The target is a signal transduction protein from Actinomycetota, possibly a single domain of it.

Target sequence: MIVADLAIRPAVTTLPDTRIDHVAALMTKAGVGSVIVVDHDRLVGIVTDRDLVVRVLALGLPGDARIDSVMSMNVVAVDAHADIRDAITSFGHHAVRRMPVVSGDQVVGLVSLDDLIVSLSTAFADVARGVNAQMLFPHASDPAAVPATA

Starting minibinder: MTSKEMFEIIEQLAEELLKYLRKDPEKRKRLKRFYKENKKLLKENAGNKEILAAFLQELKSFIQ

Computed backbone of the complex, before any changes:
Amino acid sequence: MIVADLAIRPAVTTLPDTRIDHVAALMTKAGVGSVIVVDHDRLVGIVTDRDLVVRVLALGLPGDARIDSVMSMNVVAVDAHADIRDAITSFGHHAVRRMPVVSGDQVVGLVSLDDLIVSLSTAFADVARGVNAQMLFPHASDPAAVPATA
Amino acid sequence: MTSKEMFEIIEQLAEELLKYLRKDPEKRKRLKRFYKENKKLLKENAGNKEILAAFLQELKSFIQ
Repeated sequence: MIVADLAIRPAVTTLPDTRIDHVAALMTKAGVGSVIVVDHDRLVGIVTDRDLVVRVLALGLPGDARIDSVMSMNVVAVDAHADIRDAITSFGHHAVRRMPVVSGDQVVGLVSLDDLIVSLSTAFADVARGVNAQMLFPHASDPAAVPATA
Repeated sequence: MTSKEMFEIIEQLAEELLKYLRKDPEKRKRLKRFYKENKKLLKENAGNKEILAAFLQELKSFIQ
């Protein structure tokens, strides 16, 4: 399974000189927690909603400051053709929740640790789709309903 | 993919989450306990992809 097989979100992008408050509005409008900063289609940064809390609100920075003043410039990204195990390693090693997905220099999307887990869960369920009730409920003596577990 | 491969992916993910949580020793300790307490259930249900998927969802709770 490669990164491109995951449920990759479309890249929501902005320019380096975009105002912080406009980026926050973009996050709300697009329903995303991260925005990729691009300059001439090149990946130059990433900013998360957590970054806005920690680097803007906590430090009292004005909302009309430029996004490149608070973005992460040393961006941890993953190649679209990389093995998903490499992506899992990157999330752990770099302690990042989100990574741009790249092919060459081009941003092709965004993957979060949450989305990786959901995609794996879906892939596990899809492989089991043809499985009869015995596989889903290994204790067949139970009624047809199985209590939800966490 | 095989149930063995899926179980191995879960083990890798748990290990990388422990690294991810290295600056939060209380969450790291909770994750380690959670995995230890549920490892037998995972092994007994290694062919049950819905249980494996549910366990993956529980690992998500340790992400900030």

All structures and binding outcomes here are computed predictions, not measurements.

## Variant 1: position 63

In the binder's third helix, I63 rests against target L113 and I117. Which way does I to V at position 63 shift affinity?

Prediction: Upward; affinity likely rises.

Valine keeps target L113 and trades I117 for D114, while binder K60 picks up target V118. The smaller side chain may let this helix end settle closer. This variant becomes the baseline.

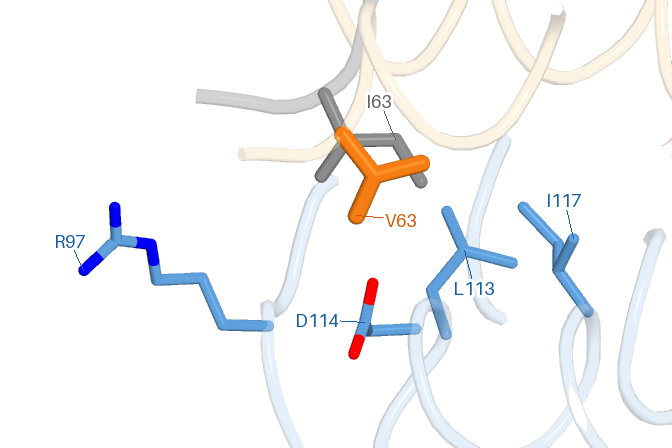
I to V at position 63 beside target L113, D114 and I117, with the old side chain gray, the new one orange and target residues blue. Dashes in these pictures mark polar contacts in a single prediction; the text counts only contacts that most of the models share.

## Variant 2: positions 22 and 58

Binder loop residue R22 hydrogen-bonds to the target backbone at G92 and H93, while E58, in the third helix, has no steady contact. Do R to H at position 22 and E to H at position 58 favour complex formation?

Prediction: Disfavoured.

Neither histidine engages the target, and the binder shifts. Losing arginine's reach may matter, though neither swap is tested alone.

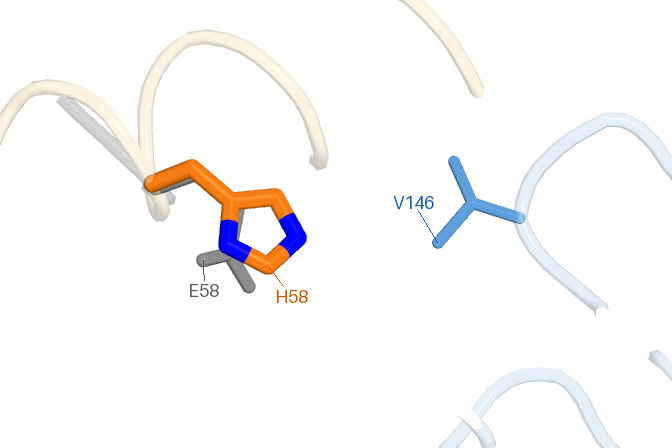
E to H at position 58, with target V146.

## Variant 3: positions 16 and 54

Binder E16, in the first helix, lies against target I88 and T89; A54, in the third, has no steady partner. Is binding preserved, improved or reduced by E to Y at position 16 with A to F at position 54?

Prediction: Greatly reduced.

Tyrosine reaches target F91, G92 and L113 and hydrogen-bonds to the V96 backbone, while phenylalanine finds nothing. The binder moves and loses contacts through its K19, R22 and V63, perhaps to accommodate the tyrosine.

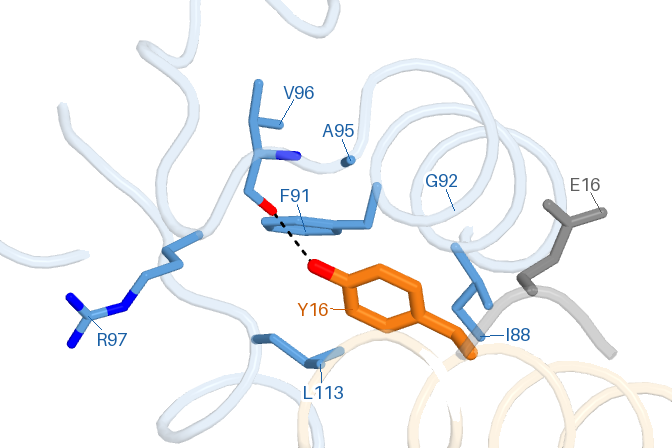
E to Y at position 16, with target F91, G92, V96 and L113.

## Variant 4: positions 13 and 50

Binder L13, in the first helix, touches target I117; E50, in the third, has no steady contact. Where do L to Y at position 13 and E to Y at position 50 take affinity?

Prediction: Sharply downward.

No reliable pose emerges, so contacts cannot explain the result.

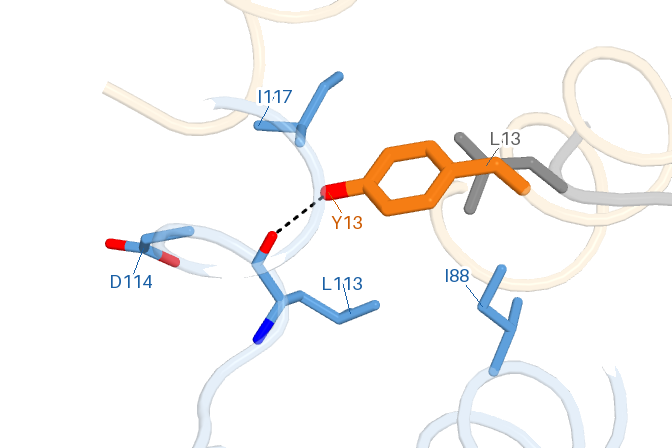
L to Y at position 13, with target I88, L113 and I117.

## Variant 5: position 16

Binder E16 sits against target I88 and T89. Is the complex favoured or disfavoured by E to M at position 16?

Prediction: Disfavoured.

Methionine keeps target I88 and extends to F91, G92 and L113, but the binder shifts. The added hydrophobic contact apparently fails to pay for that rearrangement.

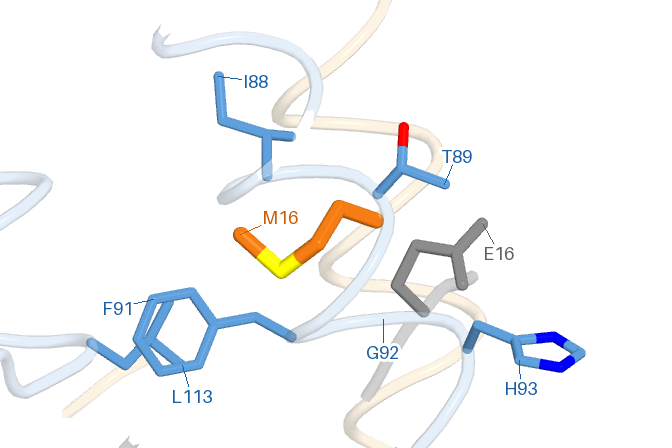
E to M at position 16, with target I88, F91, G92 and L113.

## Variant 6: position 56

In the binder's third helix, L56 nestles against target L120, S121 and F124. How does binding fare with L to R at position 56?

Prediction: Greatly reduced.

Arginine turns to target V118 and S121 and hydrogen-bonds to T122. The pose changes, and binder M1 and A53 leave target F124. A charged group probably cannot replace leucine on this greasy patch.

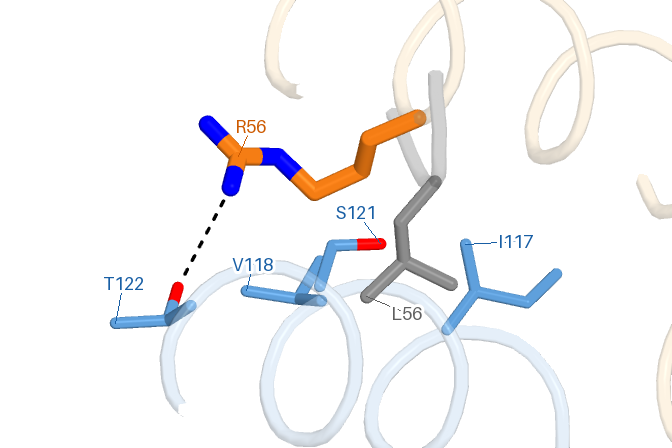
L to R at position 56, with target V118, S121 and T122.

## Variant 7: position 58

Binder E58 has no steady partner. Which way does E to L at position 58 move affinity?

Prediction: Neither direction; affinity is likely about the same.

Leucine meets target A133, F137 and A140, but these contacts outside the main site seem to add little. The swap is not kept.

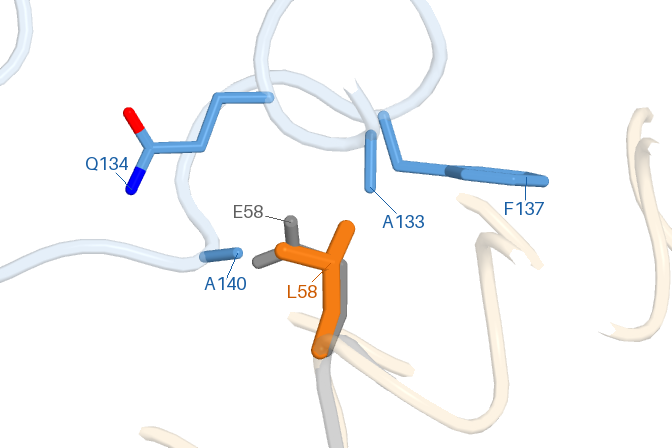
E to L at position 58, with target A133, F137 and A140.

## Variant 8: positions 50 and 56

Binder E50 makes no lasting contact, while L56 touches target L120, S121 and F124. Do E to Q at position 50 and L to V at position 56 favour the complex?

Prediction: Disfavoured.

Glutamine finds target V131, and valine keeps leucine's partners. The shorter valine may fill the space less well, though either swap could be responsible.

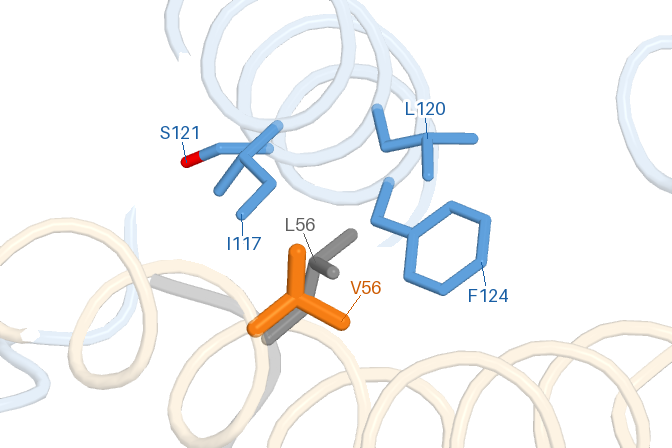
L to V at position 56, with target L120, S121 and F124.

## Variant 9: position 19

In the binder's first helix, K19 leans on target G92. Is binding preserved, improved or reduced by K to Y at position 19?

Prediction: Reduced.

Tyrosine contacts target A95 instead. Binder R22 loses its hydrogen bond to target G92, and binder V63 leaves target L113, suggesting that the ring unsettles this end of the interface.

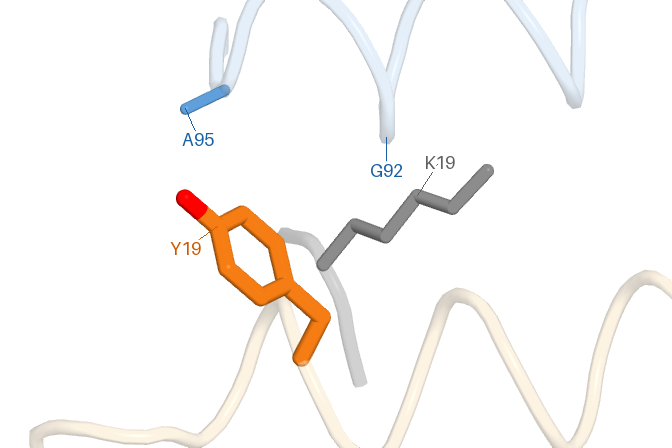
K to Y at position 19, with target G92 and A95.

## Variant 10: positions 5 and 8

Early in the binder's first helix, E5 has no steady contact and E8 only grazes target R85. How does affinity respond to E to Q at position 5 and E to I at position 8?

Prediction: Affinity likely stays about level.

Neither replacement engages the target, so these acids look dispensable. The baseline stands.

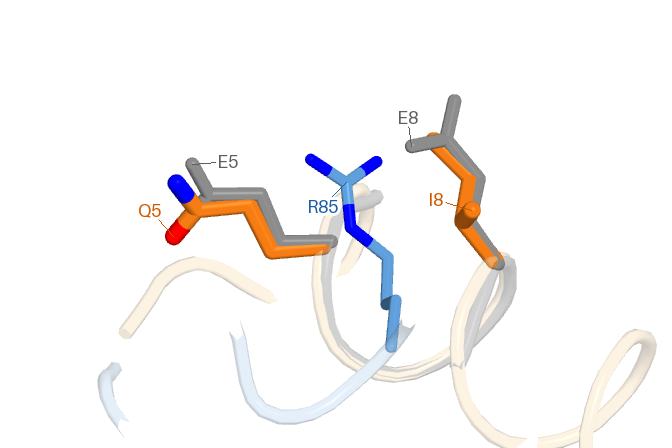
E to Q at position 5 and E to I at position 8, with target R85.

## Variant 11: position 50

Binder E50 lacks a steady partner. Is complex formation favoured or disfavoured by E to P at position 50?

Prediction: Neither; formation is essentially unaffected.

Proline just brushes target V131. It is probably tolerated because helices accept proline near their start. The swap is not carried forward.

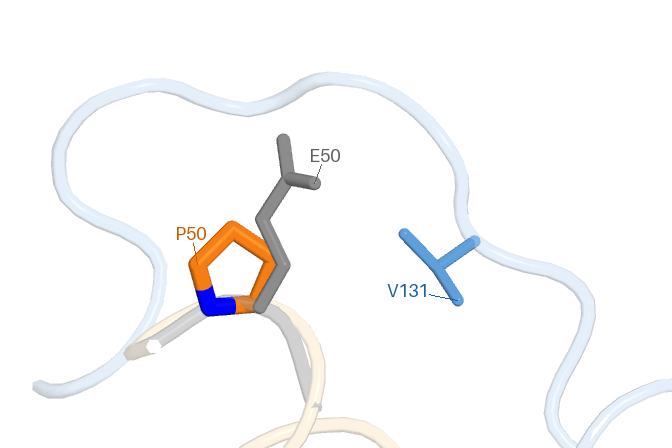
E to P at position 50, with target V131.

## Variant 12: positions 13 and 50

Binder L13 touches target I117, and E50 has no steady contact. What happens to binding with L to F at position 13 and E to D at position 50?

Prediction: Roughly preserved.

Phenylalanine sits among target I88, L113, L116, I117 and L120, and aspartate forms a salt bridge with target R129. Contacts lost by binder K60 and V63 may offset these gains. A ring evidently fits at 13, so variant 4 may reflect tyrosine's hydroxyl or its companion swap. The baseline stays.

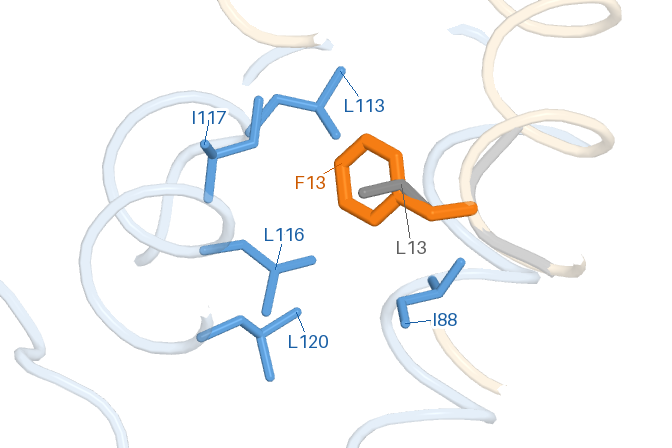
L to F at position 13, with target I88, L113, L116, I117 and L120.

## Variant 13: positions 16 and 58

Binder E16 contacts target I88 and T89, while E58 has no regular partner. Which way do E to L at position 16 and E to D at position 58 push affinity?

Prediction: Neither direction; affinity likely changes little.

Leucine reaches target F91 and L113, and aspartate stays unengaged. The binder shifts, loosening its hold on target G92 while its E5 pairs with target R85, plausibly an even trade. Neither swap is kept.

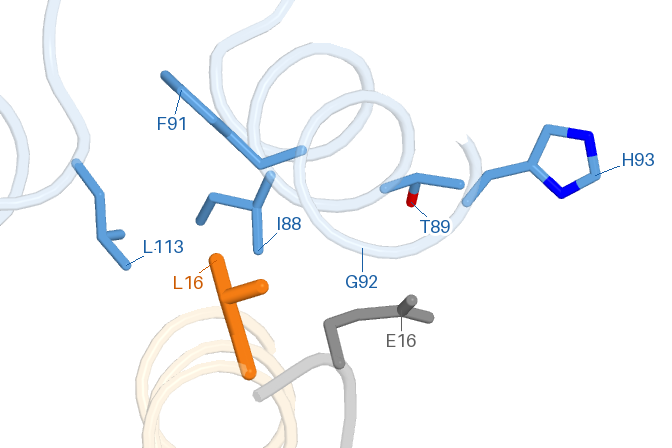
E to L at position 16, with target I88, F91 and L113.

## Variant 14: position 17

In the binder's first helix, L17 only skims target L113. Does L to G at position 17 favour the complex?

Prediction: Disfavoured.

Glycine makes no steady contact. So small a loss explains little; more likely, glycine weakens the helix or the binder's own core.

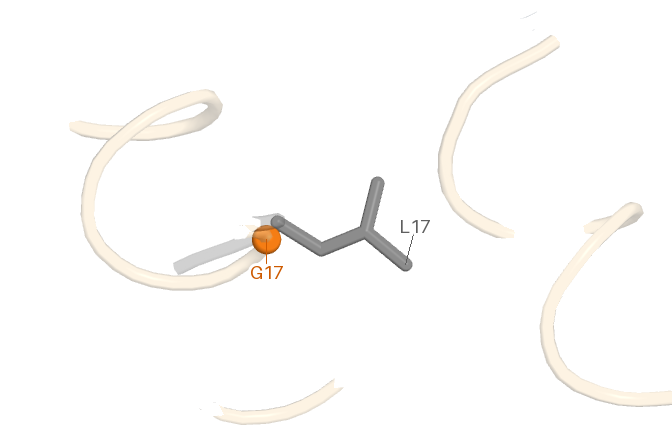
L to G at position 17, with no target residue close enough to draw.

## Variant 15: position 20

Late in the binder's first helix, Y20 lies against target A95 and L113. Is binding preserved, improved or reduced by Y to S at position 20?

Prediction: Largely preserved.

Serine only grazes target R97 and L113. The binder repositions, losing contacts at target G92 but gaining others at R85, L113 and I117, which may compensate. The baseline keeps tyrosine.

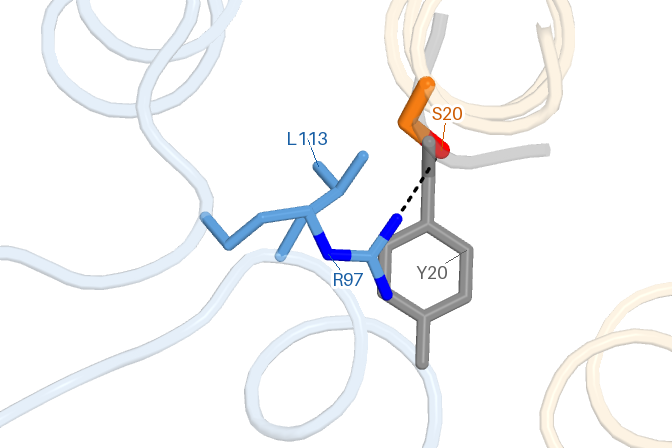
Y to S at position 20, with target R97 and L113.

## Variant 16: positions 56 and 64

Binder L56 rests on target L120, S121 and F124, and the binder's terminal Q64 brushes target D114. Where do L to Q at position 56 and Q to L at position 64 send affinity?

Prediction: Steeply downward.

Glutamine hydrogen-bonds to target S121, T122 and the V118 backbone, while leucine hardly reaches target R97. The binder shifts, and its M1 and A53 leave target F124. The resemblance to variant 6 points to polarity at 56 as the likely cause.

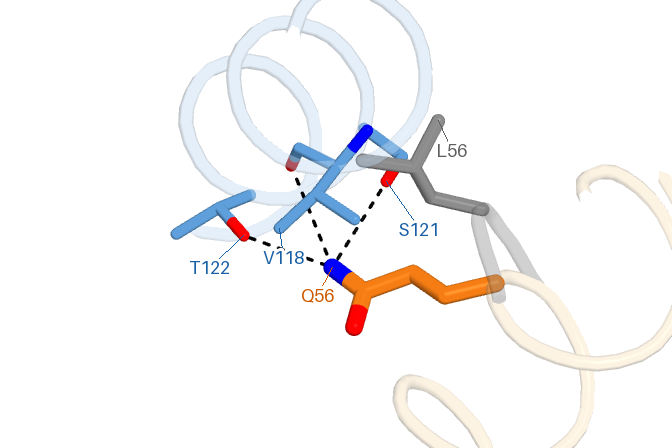
L to Q at position 56, with target V118, S121 and T122.

## Variant 17: positions 16 and 49

Binder E16 touches target I88 and T89, and K49, early in the third helix, grazes target V127. Is the complex favoured or disfavoured by E to S at position 16 with K to P at position 49?

Prediction: Favoured.

Serine keeps target I88 and hydrogen-bonds to the backbone of I88 and G92. Proline settles against target V127 and A128, and binder I9 and L52 gain target F124. Compact side chains may allow a closer fit, though the credit cannot be divided. Both swaps join the baseline.

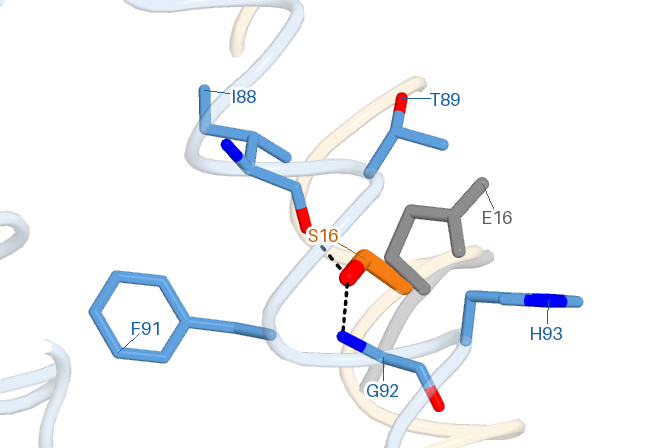
E to S at position 16, with target I88 and G92.

## Variant 18: position 12

In the binder's first helix, Q12 contacts target R85 and I88 and hydrogen-bonds to T89 and the R85 backbone. How does binding fare with Q to D at position 12?

Prediction: About preserved.

Aspartate forms a salt bridge with target R85, apparently balancing the lost hydrogen bonds. The baseline keeps glutamine.

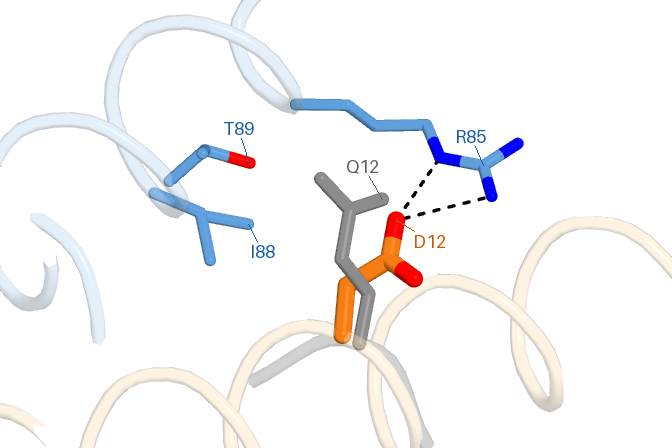
Q to D at position 12, with target R85, I88 and T89.

## What the predictions favour

The best design is variant 17, predicted to bind far better than the start. It carries I to V at position 63, E to S at position 16 and K to P at position 49.

Final sequence: MTSKEMFEIIEQLAESLLKYLRKDPEKRKRLKRFYKENKKLLKENAGNPEILAAFLQELKSFVQ

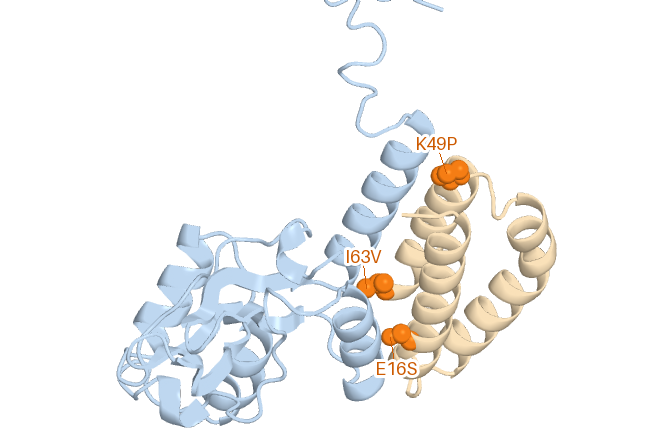
The final complex, with the target pale blue, the binder pale orange and the changed side chains as orange spheres.

The predictions favour hydrophobic cover for the target's I117, L120 and F124, supplied by binder M1, M6, I9, I10, L13, L52, A53 and L56. Leucine is the preferred residue at binder position 56, and phenylalanine appears tolerated at 13.

Along target R85 to H93, the favoured design uses polar groups, with hydrogen bonds from binder Q12, S16 and R22. At the ends of its third helix, it uses compact side chains: valine at 63 and, tested only alongside S16, proline at 49.

In the binder, the predictions argue against polar or charged residues at 56, glycine at 17, tyrosine at 19, and methionine or probably tyrosine at 16. Extra contacts from positions 50 and 58 bring no clear predicted gain.